Q: What is the target, and where does the binder sit?

A: It is a tetratricopeptide repeat protein from Chryseobacterium, possibly a single domain of it. The binder, a nanobody, is modelled against a mostly helical surface with adjoining loops.

Q: Here are the sequences, numbered sequentially along each chain rather than by an antibody scheme.

Target: MKLKNGFGLSKNLKFLRQQMLKNDFKDANKIFNKISKDDKNFSLTEDEVNSWGYQLIEQGKKNEAMEIFKLNTLLFPKSSNVYDSYGEILETLGNRKEAIINYRKSLELNPDNTNAANYLKDKK

Starting nanobody: QVQLVETGGGLVQPGGSLRLSCTASGFTSRRLSDNWVRQAPGKGLEWLSRINGYNGEKKYADSVKGRFTISRDNAKNTLYLQMNSLQPDDTAVYFCARGYGYGSNPLAFLFSWGQGTQVTVSS

Here is the predicted structure of the unmutated complex.
């Protein structure tokens, strides 16, 4: 038995998902900004957004996942974790230059991020 | 799309052992947790164990602690559950599942599931 994707998403994240589907996952930051302007109590957690990104990957929707991980770097710009996940999808999609930039940012924010450090040690 | 396939179920006598395998295809990430969950006949889902893909940390439900062992072979992208001292109330369909996040309800964050493999413990 498979659980439906998105069934465990928060009310706010389900609403964001619906708006992003209507816009083919384009302009996620603009969509979030409009929602937040219309509802000042609208908020998301870093972990629920990251979870949605991985759900998209598991569904084979890697480009959509990239947009969600990118959004999370804008929502939580001081979190090492969000840049690690964004770097991961960028590398998976073959955008190595941008992956390196994001893994370096992750390591800068948390020098103990061994995942980022290991990725970077074979890069020059 | 990721696919998870469980194998290794079957019929076993009480006190016996089985090893379940779960092989994943497609994209995988060390940031995801790998989990075993079971569903006994007529019952809800029961989370059993997880392994953190990042650091290898293992957690177990009290009902299986000491009898079941979770492990992972990253090179083969395969998750295992070694089940020892099996009893009739371990009879269930066993699923592997992947998720992101941790909390008081480990089932809440599982979003990718295998089809399940039947384990029957009977004399």
């Amino acid at each position: 038995m498979k659980l439906k994707n998105g069934f465990g998403l928060s009310k706010n994240l389900k609403f964001l998902r619906q708006q992003m589907l209507k816009n083919d996952f384009k302009d996620a930051n603009k969509i979030f900004n409009k929602i937040s302007k219309d509802d000042k109590n609208f908020s998301l957690t870093e972990d629920e957004v990251n979870s949605w990104g991985y759900q998209l990957i598991e569904q084979g929707k890697k480009n959509e996942a990239m947009e969600i991980f990118k959004l999370n770097t804008l929502l939580f710009p001081k979190s090492s974790n969000v840049y690690d996940s964004y770097g991961e999808i960028l590398e998976t999609l073959g955008n190595r230059k941008e992956a390196i930039i994001n893994y370096r940012k992750s390591l800068e924010l948390n020098p103990d991020n061994t995942n980022a450090a290991n990725y970077l040690k074979d890069k020059k | 799309q990721v696919q998870l396939v469980e194998t290794g179920g079957g019929l076993v006598q009480p006190g016996g052992s089985l090893r379940l395998s779960c092989t994943a295809s497609g994209f995988t990430s060390r940031r995801l947790s790998d989990n075993w969950v079971r569903q006994a006949p007529g019952k809800g889902l029961e989370w059993l164990s997880r392994i953190n893909g990042y650091n290898g940390e293992k957690k177990y439900a009290d009902s299986v602690k000491g009898r079941f062992t979770i492990s992972r072979d990253n090179a083969k992208n395969t998750l295992y559950l070694q089940m020892n001292s099996l009893q009739p109330d371990d009879t269930a369909v066993y699923f592997c599942a992947r998720g992101y996040g941790y909390g008081s309800n480990p089932l809440a964050f599982l979003f990718s599931w295998g089809q399940g493999t039947q384990v029957t413990v009977s004399s």

What kind of evidence is there?

A: All structures and effects on binding are computed predictions, presumably reasonable but not measured.

Q: Is the binder substitution S104G a gain or a loss for binding?

A: Seemingly neither; the prediction is a wash. This CDR3 position has no lasting contact with the target as serine or glycine. The starting design remains the incumbent, the best so far, on which the next step builds.

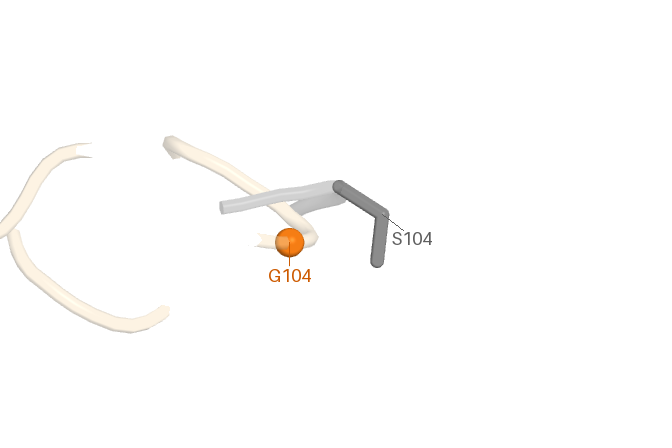
S104G, with no target residue near enough to draw; close-ups show old side chains in gray, new ones in orange and target residues in blue. These views use one predicted model apiece and draw its polar contacts as dashes; a bond that most other predictions lack is treated as absent in the text.

Q: Does R31K+A108N damage binding?

A: It doesn't; predicted binding improves, and this becomes the incumbent. In CDR1, K31 keeps arginine's salt bridge to target D84, hydrogen bonds to N81 and S85, and packing against target Y54, while giving up the hydrogen bond to that tyrosine and the packing on D84. CDR3 position 108 makes no steady contact either way. Elsewhere, binder F95 meets target M1, and binder R98 loses its salt bridge to E58. These contacts don't clearly explain the gain, and neither substitution can be credited alone.

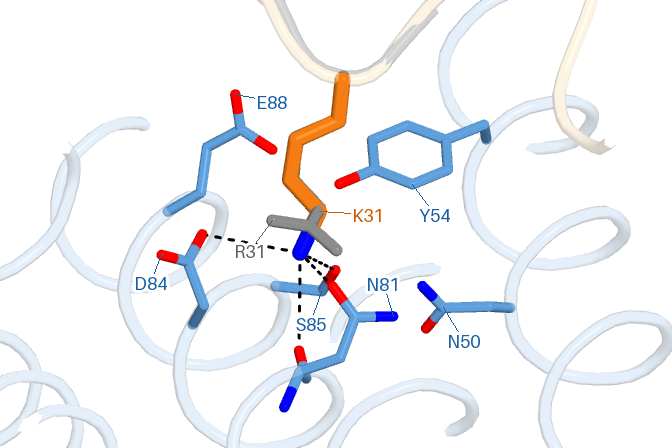
R31K with target N50, Y54, N81, D84, S85 and E88.

Q: Does S29T+Y100I weaken or strengthen the grip?

A: It weakens the predicted grip greatly, leaving no reliable placement on the target. In the incumbent, S29 of CDR1 hydrogen-bonds to target E88, while Y100 of CDR3 lies against target D47, N50, S51 and Y54 and hydrogen-bonds to N50 and N81. Isoleucine lacks both ring and hydroxyl, a plausible cause, though threonine may contribute.

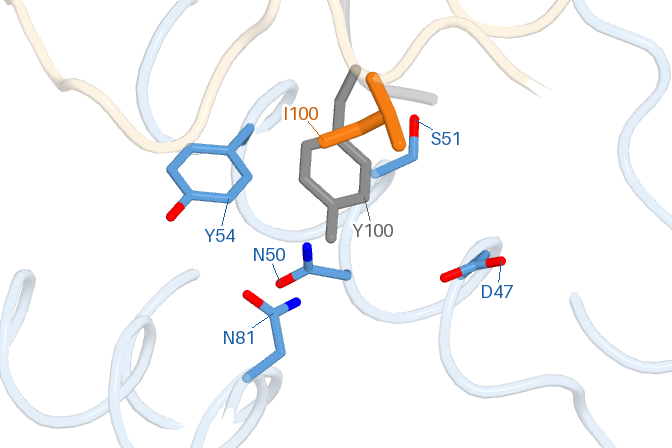
Y100I with target D47, N50, S51, Y54 and N81.

Q: Is Y54A, in the binder's CDR2, a gain or a loss?

A: Seemingly neither, as modelled, so the incumbent stays. Alanine gives up a hydrogen bond to target N113 and packing against N115, which suggests those contacts add little.

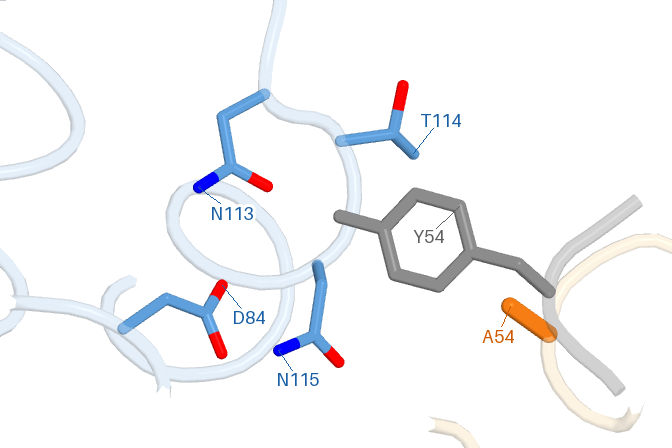
Binder Y54A with target D84, N113, T114 and N115.

Q: Assess whether Y100F damages binding.

A: It does; predicted binding suffers badly. Phenylalanine keeps the ring's packing and gains a backbone hydrogen bond to target S51, but the bonds to N50 and N81 disappear. New packing by binder S29 and Q39 does not compensate. Since only the hydroxyl is removed, its hydrogen bonds probably matter a great deal.

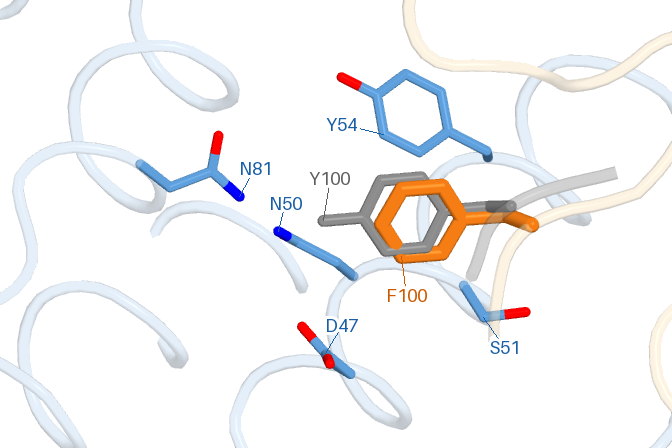
Y100F with target D47, N50, S51, Y54 and N81.

Q: Does S112G loosen or tighten the grip?

A: Neither; the computed grip is essentially unchanged, and the substitution is not kept. This CDR3 serine hydrogen-bonds to and rests against target E58, which glycine only grazes. Binder R98 regains its salt bridge to E58, perhaps offsetting the loss.

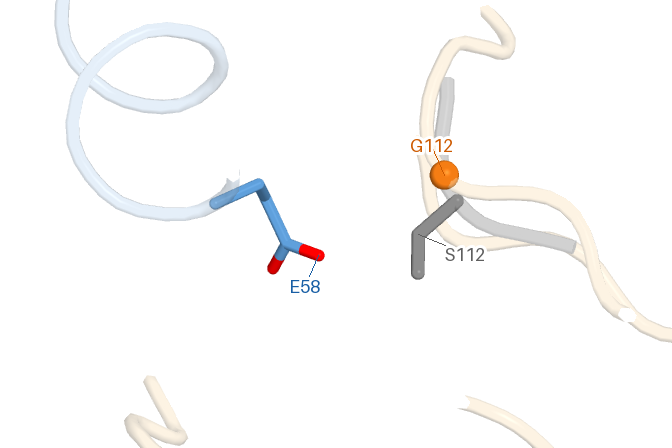
S112G with target E58.

Q: Is the step to Y54F+F111Y a gain or a loss?

A: A predicted loss. Binder position 54 lets go of target N113 and N115. In CDR3, Y111 still packs against target Y54, Q55 and E58, but no longer N5, and packing elsewhere is both gained and lost. Because alanine is tolerated at 54, suspicion falls on the added hydroxyl at 111, though it is not tested alone.

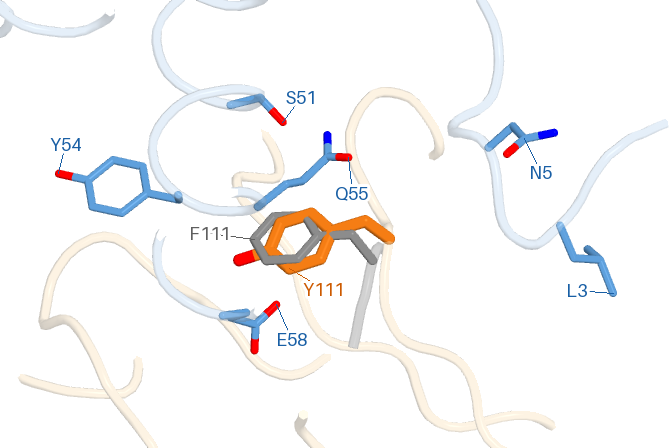
F111Y with target L3, N5, S51, Y54, Q55 and E58.

Q: Does L32F+F111Q harm binding?

A: It does; predicted binding suffers severely, with no dependable pose. L32 in CDR1 and F111 both lean on target Y54 in the incumbent. Extra bulk at 32, a polar amide replacing the ring at 111, or both might spoil that packing.

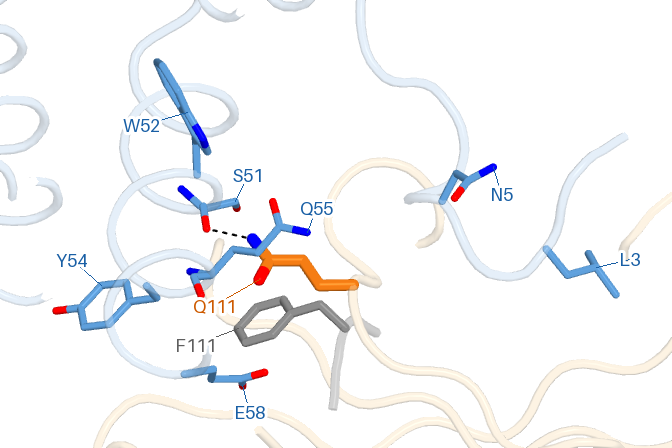
F111Q with target L3, N5, S51, W52, Y54, Q55 and E58.

Q: Does K31Y+F111H weaken or strengthen the grip?

A: It is expected to weaken it sharply, and the binder's placement becomes uncertain. Tyrosine cannot replace lysine's salt bridge to target D84, and histidine offers a smaller, more polar ring to target Y54, Q55 and E58. Either could be responsible.

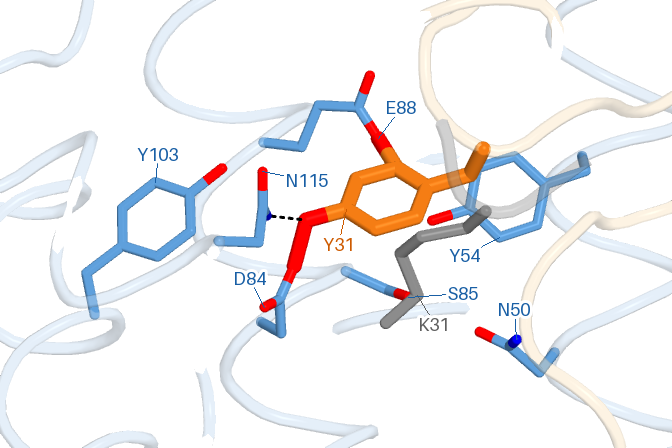
K31Y with target N50, Y54, D84, S85, E88, Y103 and N115.

Q: Is F109G a gain or a loss?

A: A predicted gain, making it the new incumbent. F109 in CDR3 has no persistent target contact, and glycine merely brushes target F7 and S51. However, binder Y100 adds a hydrogen bond to D47 and a backbone one to S51, and framework L45 settles against target L3. Removing the bulky ring may let the loop seat better.

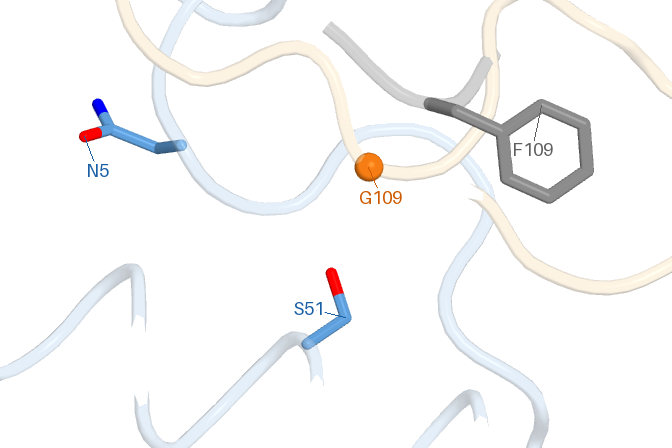
F109G with target N5 and S51.

Q: Assess whether Y102G+G103L damages binding.

A: It does; modelled binding falls steeply. Y102 in CDR3 hydrogen-bonds to the backbone of target G8 and packs against G8, D47, E48 and S51, all of which glycine forfeits. L103 reaches target D47, where G103 has no steady contact, but binder F27 leaves target I57 and Y100 loses its backbone bond to S51. The missing ring is a likely cost, though leucine may hurt too.

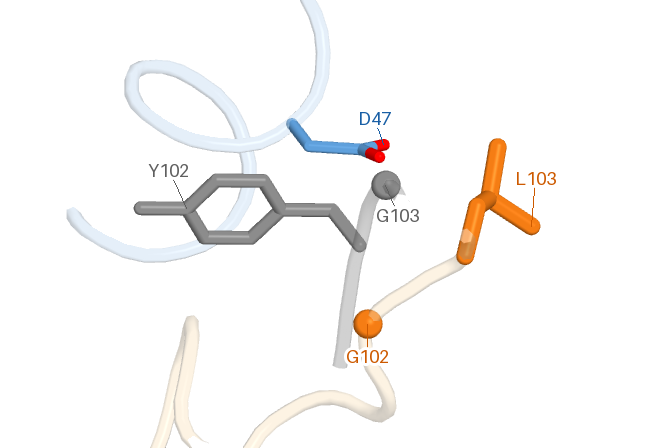
Y102G+G103L with target D47, the old binder laid onto the new pose.

Q: Does G103L+P106D loosen or tighten the grip?

A: It loosens the predicted grip greatly. L103 only skims target D47, and CDR3 position 106 has no stable contact before or after. Binder Y100 loses its bonds to D47 and S51, and L45 leaves target L3, although V2 and R98 gain polar contacts with target E58. Replacing a glycine and a proline may alter the loop's shape.

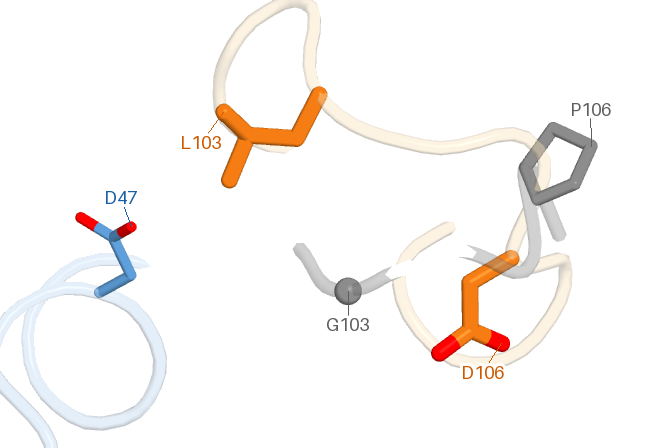
G103L+P106D with target D47, the old binder laid onto the new pose.

Q: Is G101S+G103L a gain or a loss?

A: A large computed loss. The binder shifts: position 101 loses its faint contact with target D47, L103 grazes target G8 and L9, Y100 leaves D47, and S29 trades its bond to target E88 for contacts with Y54 and E58. Every step containing G103L fares badly, suggesting the loop needs glycine there, though none isolates it.

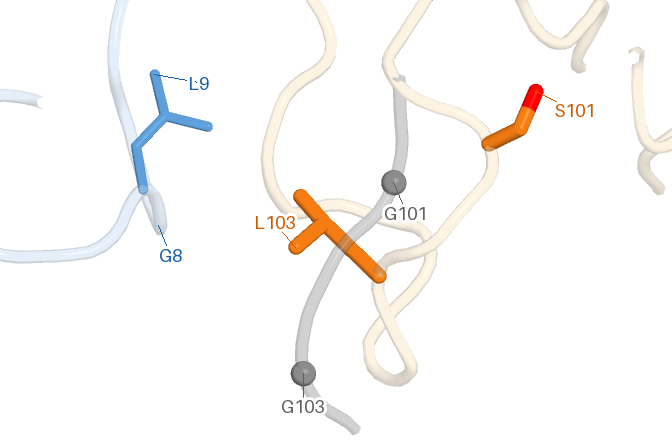
G101S+G103L with target G8 and L9, the old binder laid onto the new pose.

Q: Does S29Q+L32Y damage binding?

A: It does; predicted binding suffers heavily, and no convincing pose emerges. Both substitutions enlarge CDR1 side chains, which may crowd the places where S29 bonds to target E88 and L32 meets target Y54.

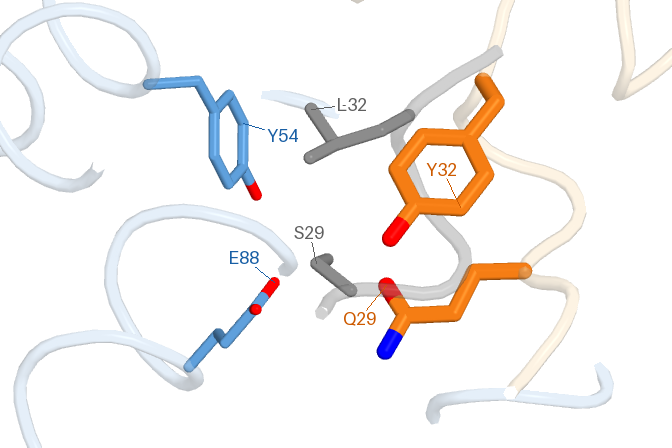
S29Q+L32Y with target Y54 and E88.

Q: Does S29G+Y102E weaken or strengthen the grip?

A: It weakens the modelled grip drastically, leaving no trustworthy arrangement. Glycine removes the hydroxyl available to target E88, while glutamate replaces a well-packed ring with negative charge near target D47 and E48. Repulsion is plausible, but the two effects cannot be separated.

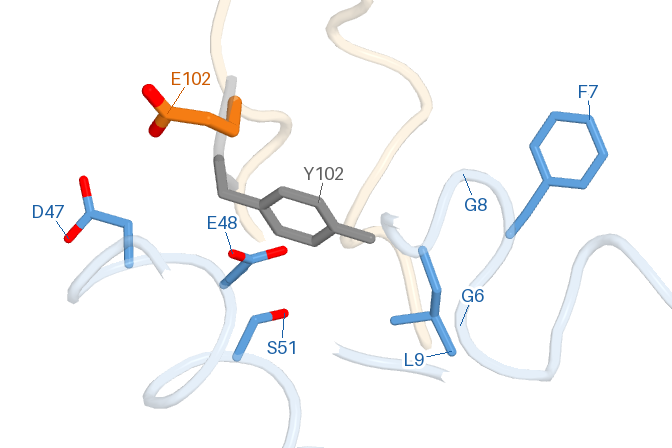
Y102E with target G6, F7, G8, L9, D47, E48 and S51, the variant laid onto the earlier design's pose.

Q: Which design is best overall?

A: The one carrying R31K+A108N+F109G. It is predicted to bind far better than the start, with a confidently modelled interface.

Its sequence: QVQLVETGGGLVQPGGSLRLSCTASGFTSRKLSDNWVRQAPGKGLEWLSRINGYNGEKKYADSVKGRFTISRDNAKNTLYLQMNSLQPDDTAVYFCARGYGYGSNPLNGLFSWGQGTQVTVSS

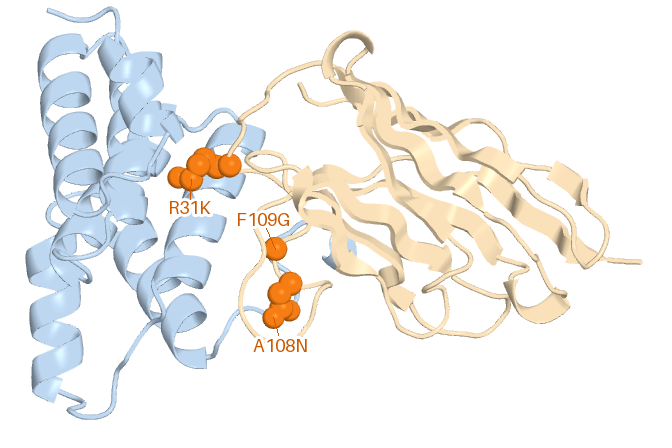
The whole final complex, target pale blue and binder pale orange, with side chains that differ from the start as orange spheres.

Q: What does this target want from a binder?

A: The predictions most clearly favor tyrosine at binder position 100, its ring against target Y54 and its hydroxyl available to N50 and N81. Paired substitutions suggest, less firmly, a positive side chain at 31 facing target D84, serine at 29 for E88, leucine at 32 and phenylalanine at 111 around target Y54, and tyrosine at 102 between target G8 and the acidic D47 and E48.

In CDR3, the predictions favor glycine at 109 and probably at 103, while binder positions 54, 104 and 112 tolerate smaller residues. They argue against removing the Y100 hydroxyl and, more tentatively, against aromatic bulk at 32, added polarity at 111 and negative charge at 102.